# Tuning a nanobody against a Mycoplasma tauri DUF1934 protein

The target, a DUF1934 domain-containing protein from Mycoplasma tauri: MKIIFKSLVKQPNVEDTHVNIEVQANCETFVDDKLNEWKIFTFKESENDIAVRFEISTNKLRIYRDNASLIFELGVKNHNSTIDTSSKTFIPITTLLKSIDFEKNKANYELYIQNKESNSEVLISECFVELEIKK

The starting nanobody (VHH), numbered sequentially rather than by an antibody scheme: QVQLVESGGGLVQAGGSLRLSCAASGSISAIHFMGWYRQAPGKQRDFLAVITRVGVTFYADSVKGRFTISRDNAKNTAYLQMNSLKVEDTAVYYCAAVLLVSLDGDYWGQGTQVTVSS

Modelled complex:
Amino acid sequence: MKIIFKSLVKQPNVEDTHVNIEVQANCETFVDDKLNEWKIFTFKESENDIAVRFEISTNKLRIYRDNASLIFELGVKNHNSTIDTSSKTFIPITTLLKSIDFEKNKANYELYIQNKESNSEVLISECFVELEIKK
Amino acid sequence: QVQLVESGGGLVQAGGSLRLSCAASGSISAIHFMGWYRQAPGKQRDFLAVITRVGVTFYADSVKGRFTISRDNAKNTAYLQMNSLKVEDTAVYYCAAVLLVSLDGDYWGQGTQVTVSS
């Protein structure tokens, strides 16, 4: 199927980044062992040929791409996300899923990184994503 | 699109210092992290350091205490200060730009040669 991948990425003190591209995707549905329904979109970014796996439910989101594994749960800071530096070093990412729309494949979330020197979490971006299905 | 240009490589004696620069241009607002990697002949590319736009840094264990990554956001430039250089630091050094949520994956510079002589 064809989808329109849309994103708006906001970073502190930087102009916003907009993406709006049409890609060929597979969409599968899955019911987990707790009876939650998931949609699984798989597609490649056309310019860089990077595989993306986007998993969405009513209250959870998972995004796997290139060197990132991002795990989200609605309204909860989640500490299970990482960026793989292609070696033995993984950068831990804290996620906060602010809103999700399972029917429209939309989500709004924040990404944080731990600053060990200040013992604080620092916001690195806020993202709005949508996968619009074309018929 | 992001383009990265490294500079500052060269020949240095063991124990010496070098400062590498990586200038970024193009769609620079999409970059989340900038980083440095190196590759010696016949070896896999090794991670060295990465810095976020807000100044948080991460280092490979092999270079902690000797290498310092920094970033000048006004110039869209990342720096790698390399001190106490050893012969085993001899490699081609690559700058990388990491984009987390865009479709433009990672970008790499062409590399700059660093040769450490005893």

The site lay mostly on the target's strands. CDR1 met the loop around target Q11, while binder F33, CDR2 and nearby framework residues covered a largely hydrophobic patch including target I83, I91, I113 and I124. CDR3 reached target F5, V9, E45 and R65. All structures and binding changes here were computed, not measured.

## The CDR loops against the strands

The first design was V54Q/V101H/G105P. Binder V54 had rested against target V122 and V101 against target V9, while G105 grazed target N48, I50 and R65. It was predicted to bind far more tightly and became the current lead. H101 kept target V9, added Y109, L111 and C127, and hydrogen-bonded to target S7, Y109 and S125. Q54 added target I124, and P105 settled against target N48 and I50. The histidine's mix of ring packing and hydrogen bonding plausibly helped, though its share was not isolated.

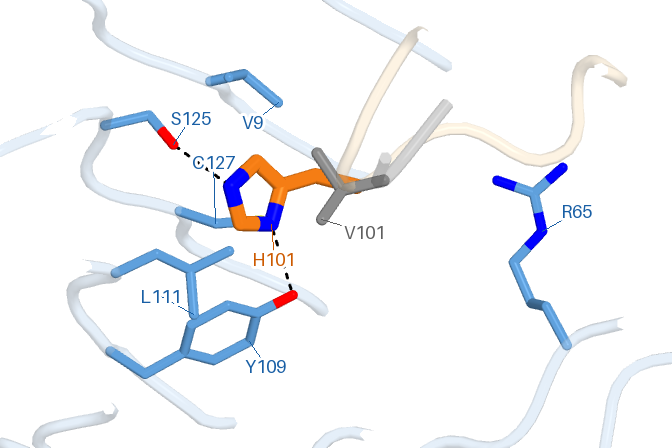
V101H among target V9, Y109, L111, S125 and C127, with the old side chain gray, the new one orange and target residues blue. The close-ups each come from a single predicted structure, whose polar contacts are dashed; the text goes by what most predictions agree on, which may be fewer bonds.

A30K/Q54L changed an alanine lightly touching target Q11 and T17 and the glutamine against target V122 and I124. This was a far poorer predicted binder. The model could not place it reliably, leaving no contacts to explain why.

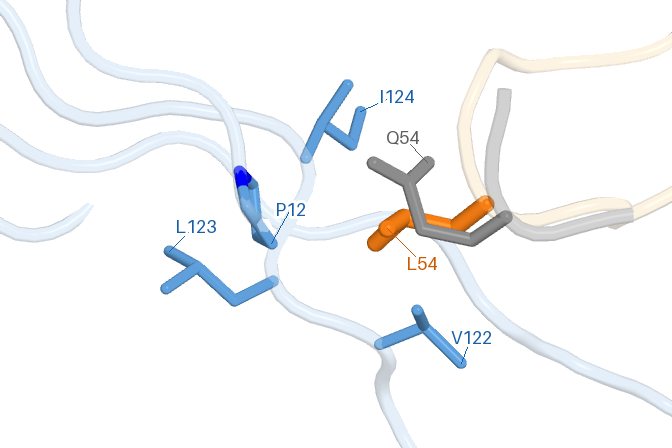
Q54L laid onto the earlier pose, near target V122, L123 and I124.

In I31F/L103D, the isoleucine had made a backbone hydrogen bond to target Q11, and the leucine had nestled among target F5, I21, F43 and E45. Predicted binding was much weaker, with no dependable pose. Aspartate would probably suit neither those hydrophobic neighbours nor the glutamate, although the bulkier F31 may also have hurt.

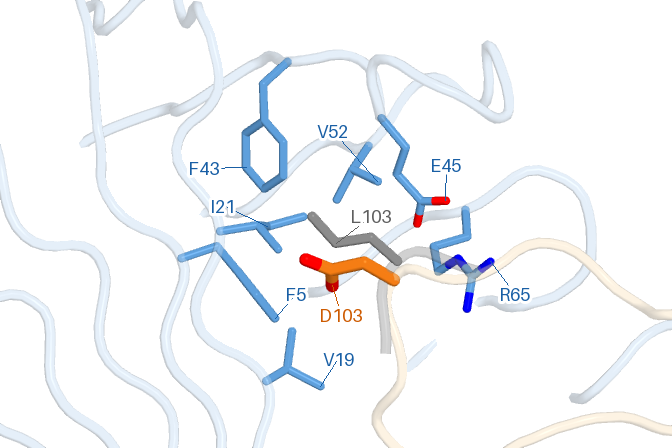
L103D laid onto the earlier pose, among target F5, I21, F43 and E45.

F33Y/F58L/L103T altered the same leucine and two rings, F33 against target I83 and I124, and F58 against target I91 and I113. By the model, it was far less likely to bind, and its placement was uncertain. Added hydroxyls and a lost ring may have spoiled several hydrophobic contacts at once.

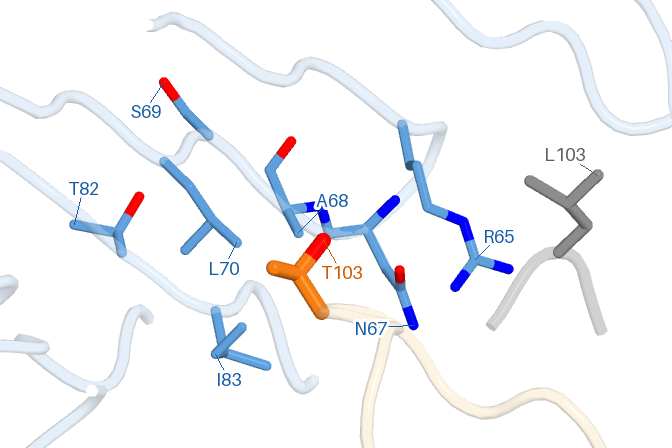
L103T laid onto the earlier pose, with target R65, A68, L70 and I83.

I31T/D106N replaced the residue whose backbone bonded to target Q11 and an aspartate hydrogen-bonded to target N67. The pair was predicted to be strongly deleterious. Both bonds disappeared, and binder H101 lost target Y109, losses that apparently outweighed new contacts elsewhere.

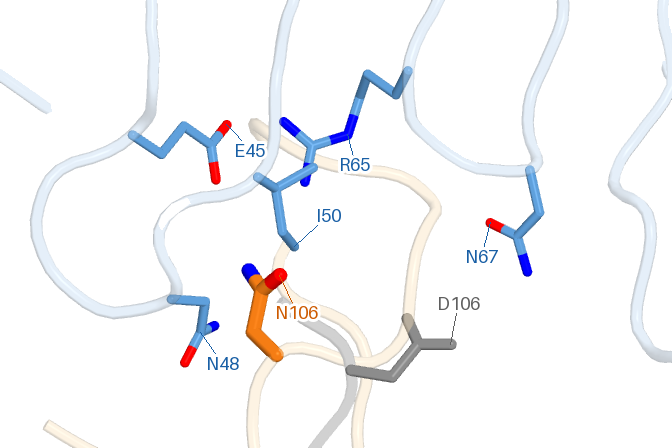
D106N near target N48, I50, R65 and N67.

Next came A30V/L100I/D106T. A30 had skimmed target Q11 and T17, L100 had leaned on target I83, and D106 had bonded to target N67. The design was predicted to bind more weakly. Yet V30 met target T17, I100 added target L111 and I124, and T106 kept the bond, so the contacts did not explain the decline.

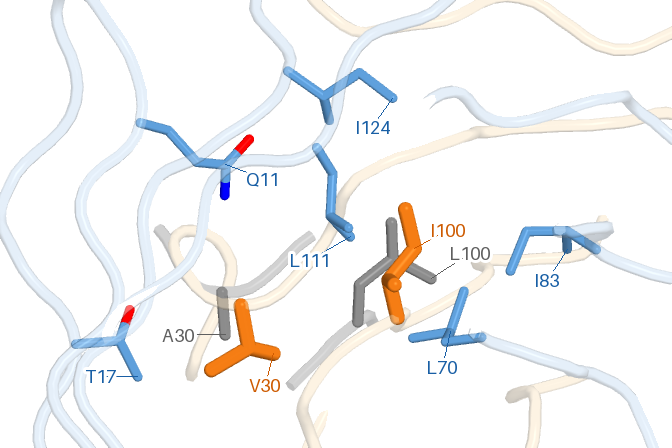
L100I and A30V with target T17, I83, L111 and I124.

## Around target Q11 and R65

H32N/L100V/S102E changed a histidine touching target Q11 and bonded to target S125, the leucine on target I83, and a serine whose backbone bonded to target R65. It was a much poorer predicted binder. Without a trustworthy pose, the cause could not be assigned.

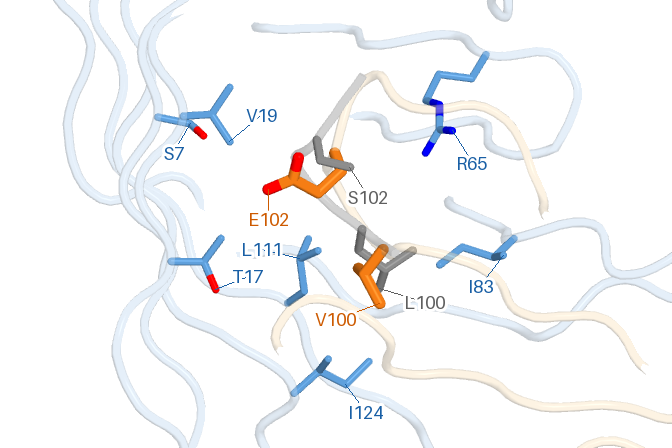
S102E and L100V laid onto the earlier pose, near target V19, R65 and I83.

L100M/S102G/D104I revisited that leucine and serine, along with D104, which sat near the like-charged target E45 and bonded through its backbone to target R65. Binding was predicted to weaken greatly. I104 reached target N67, but M100 had no stable partner, G102 only brushed the target, and backbone bonds to target R65 and Q11 were lost. A more flexible glycine may have helped unsettle the loop.

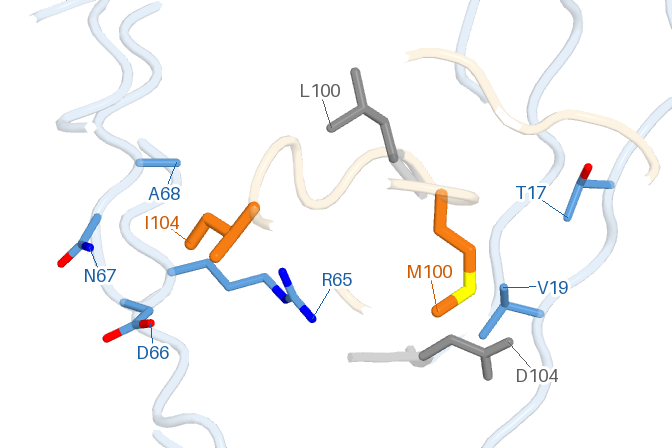
D104I and L100M near target R65, D66 and N67, with the old binder laid onto the new pose.

Before L99I/L103R, the L99 backbone had bonded to target R65, and L103 had lain against target F5, I21, F43 and E45. The substitutions were predicted to be deleterious. I99 lost regular contact, R103 only grazed target E45 and R65, and binder D104 lost its backbone bond. Like aspartate and threonine, arginine was probably too polar to replace L103.

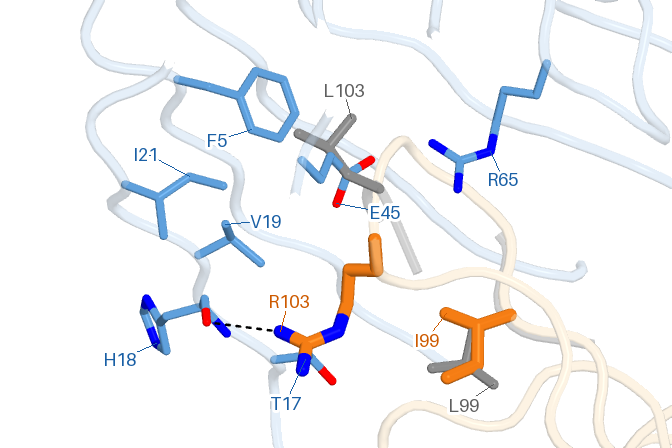
L103R and L99I with target F5, I21, E45 and R65.

H32L/V98I exchanged the histidine at target Q11 and S125 and a valine just reaching target N67. Predicted to bind more tightly, it became the current lead. L32 kept target Q11 and traded the hydrogen bond for contact with target I124, while I98 made no lasting contact. Binder F58 gained target P92, and a backbone bond to target R65 passed from binder L99 to L100. Leucine's hydrophobic match with target I124 was a likely contributor, though I98 could have acted indirectly.

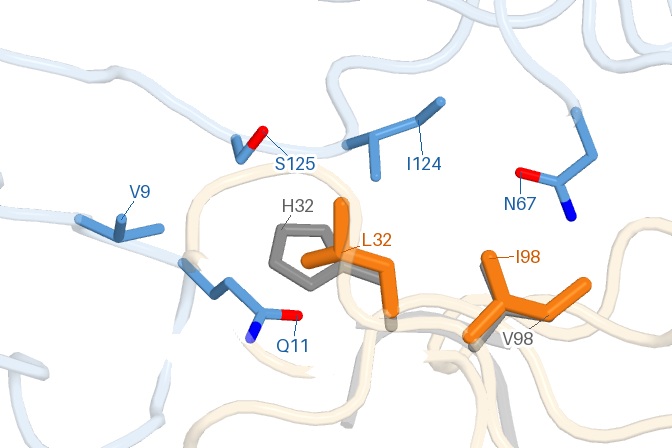
H32L and V98I with target Q11, N67, I124 and S125.

## The hydrophobic patch and its flanking loops

F58D/H101N/D104S replaced the ring on target I91, P92 and I113, the histidine among target V9, Y109, L111 and C127, and the aspartate near target E45, D49 and R65. The model made this design far less likely to bind. D58 formed a salt bridge with target K116, but N101 scarcely reached the target and S104 had no consistent contact. The salt bridge apparently could not repay the packing lost with both rings.

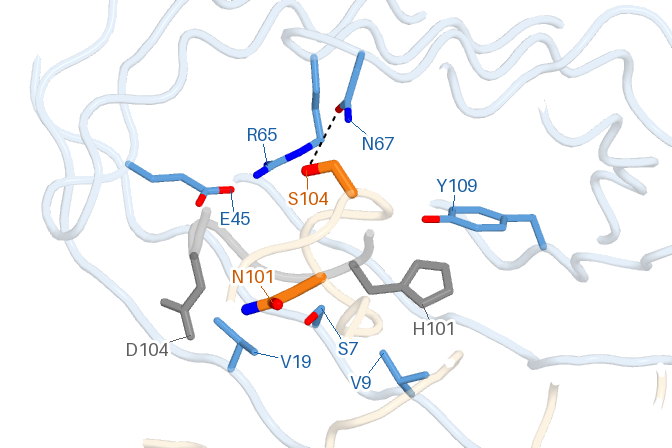
H101N and D104S near target V9, E45, R65 and Y109.

In L32M/S102G/D104N, the leucine had contacted target Q11 and I124, and the other two backbones had bonded to target R65. The result was a poorer predicted binder. Both bonds survived and the like-charge pairing was gone, but M32 lost target I124 and binder L103 lost target F43. Those hydrophobic losses may have outweighed any electrostatic relief.

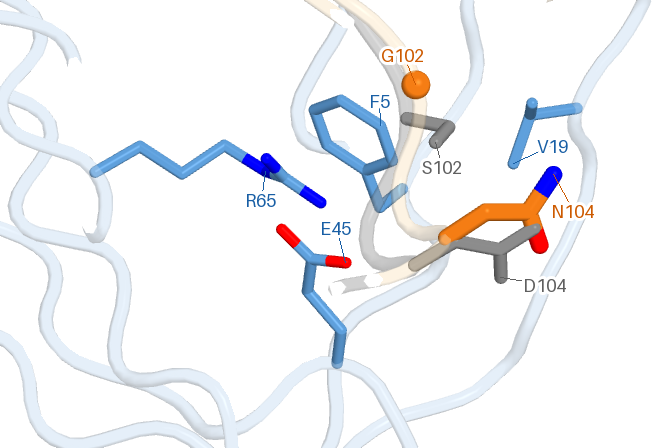
D104N and S102G with target F5, V19, E45 and R65.

S29M/F33M/Q54W changed a serine whose backbone bonded to target Q11, the ring then on target I83 and I113, and the glutamine on target V122. It was predicted to bind far more weakly, and no reliable pose emerged. Losing the ring or adding bulk at 29 and 54 could have contributed.

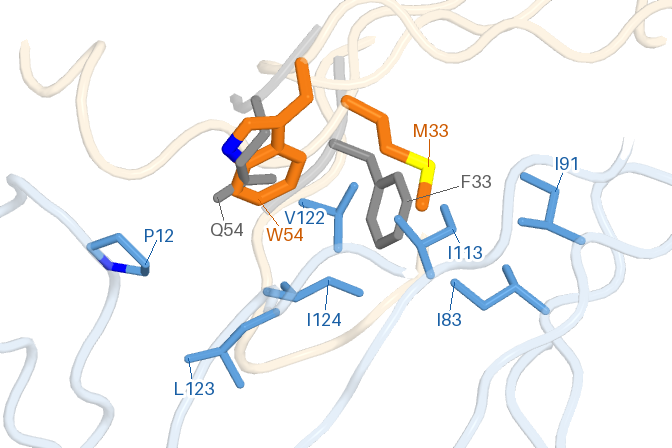
Q54W and F33M laid onto the earlier pose, near target I83, I113, V122 and I124.

S29A/L100V trimmed that serine and the leucine that touched target I83 and bonded through its backbone to target R65. The pair was predicted to be beneficial, and the design became the current lead. The pose shifted: A29 kept its backbone bond and added target E15, while V100 lay against target V9 and Q11. Binder F33 gained target I91, Y37 bonded to the target T85 backbone, and H101 left target Y109 and bonded to target S7. Since L100V had also appeared in a much poorer predicted binder, the gain probably depended on its partners and the new seating.

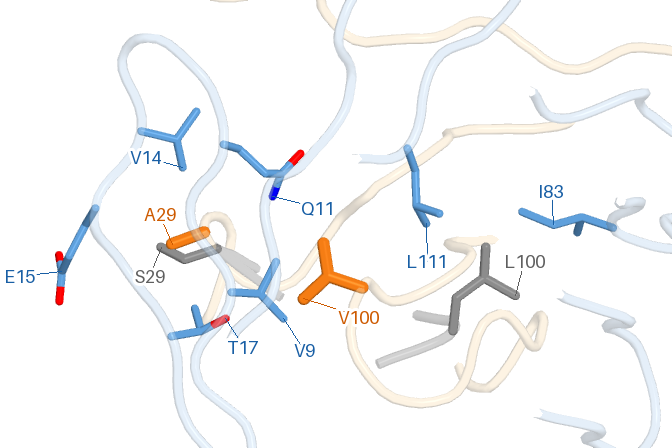
S29A and L100V with target V9, Q11, E15 and I83.

A30R/F33L/D104S altered an alanine grazing target T17, the ring among target I83, I91, I113 and I124, and the aspartate now bonded to target N67 beside target D66. It was predicted to be roughly neutral, so the current lead stayed. R30 rested on target T17, L33 only brushed target I91, and S104 touched target N67 without the bond. The new contact and reduced repulsion may have offset the lost packing.

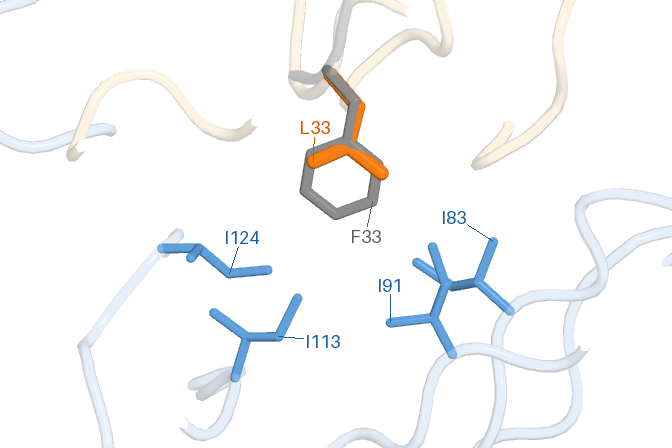
F33L among target I83, I91, I113 and I124.

I28T/I31V/S102T changed an isoleucine with no regular target contact, another whose backbone bonded to target Q11, and a serine now just touching target R65. This better predicted binder became the current lead. T28 still lacked a partner, V31 kept the bond, T102 lightly touched target E45 and R65, and binder F33 lost target I113. These contacts offered no clear reason for the gain.

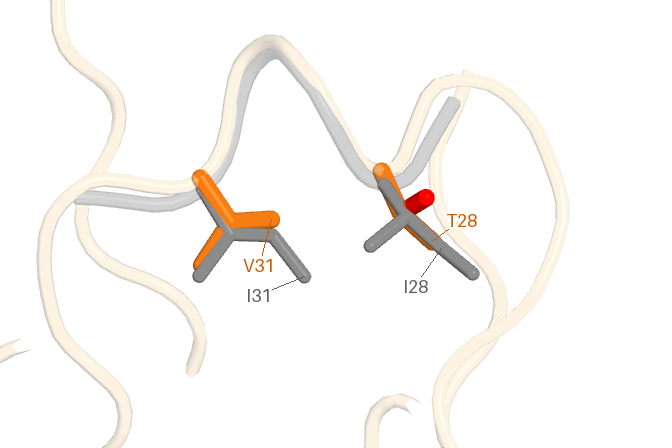
I31V and I28T, with no target residue close enough to be drawn.

## The whole interface

The best design carried I28T/S29A/I31V/H32L/V54Q/V98I/L100V/V101H/S102T/G105P. It had a confidently modelled interface and was predicted to bind far more tightly than the starting nanobody.

Its sequence: QVQLVESGGGLVQAGGSLRLSCAASGSTAAVLFMGWYRQAPGKQRDFLAVITRQGVTFYADSVKGRFTISRDNAKNTAYLQMNSLKVEDTAVYYCAAILVHTLDPDYWGQGTQVTVSS

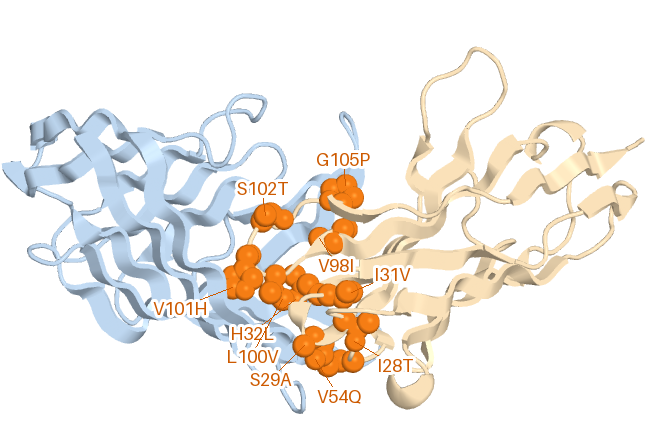
The final complex, with the target pale blue, the binder pale orange and side chains that differ from the start as orange spheres.

The predictions favored hydrophobic cover for target I83, I91, I113 and I124, supplied by binder L32, F33, V50, V56 and F58, with framework Y37 and F47 at target T85. Near target Q11, they favored compact A29 and V31, bonding through their backbones, alongside a hydrogen bond from binder R53. In CDR3 they favored a small hydrophobic V100, a histidine at 101 that could both pack and bond to target S7 and T17, and a leucine at 103, which ended against target A68, L70 and I83.

The predictions disfavored designs with polar or charged residues at binder 103, no ring at 58, glycine or glutamate at 102, or leucine or tryptophan in place of Q54. Removing the charge of binder D104 never came with a predicted gain, despite its acidic neighbours. Because every design combined substitutions, these preferences were inferences from combinations rather than rules for single positions.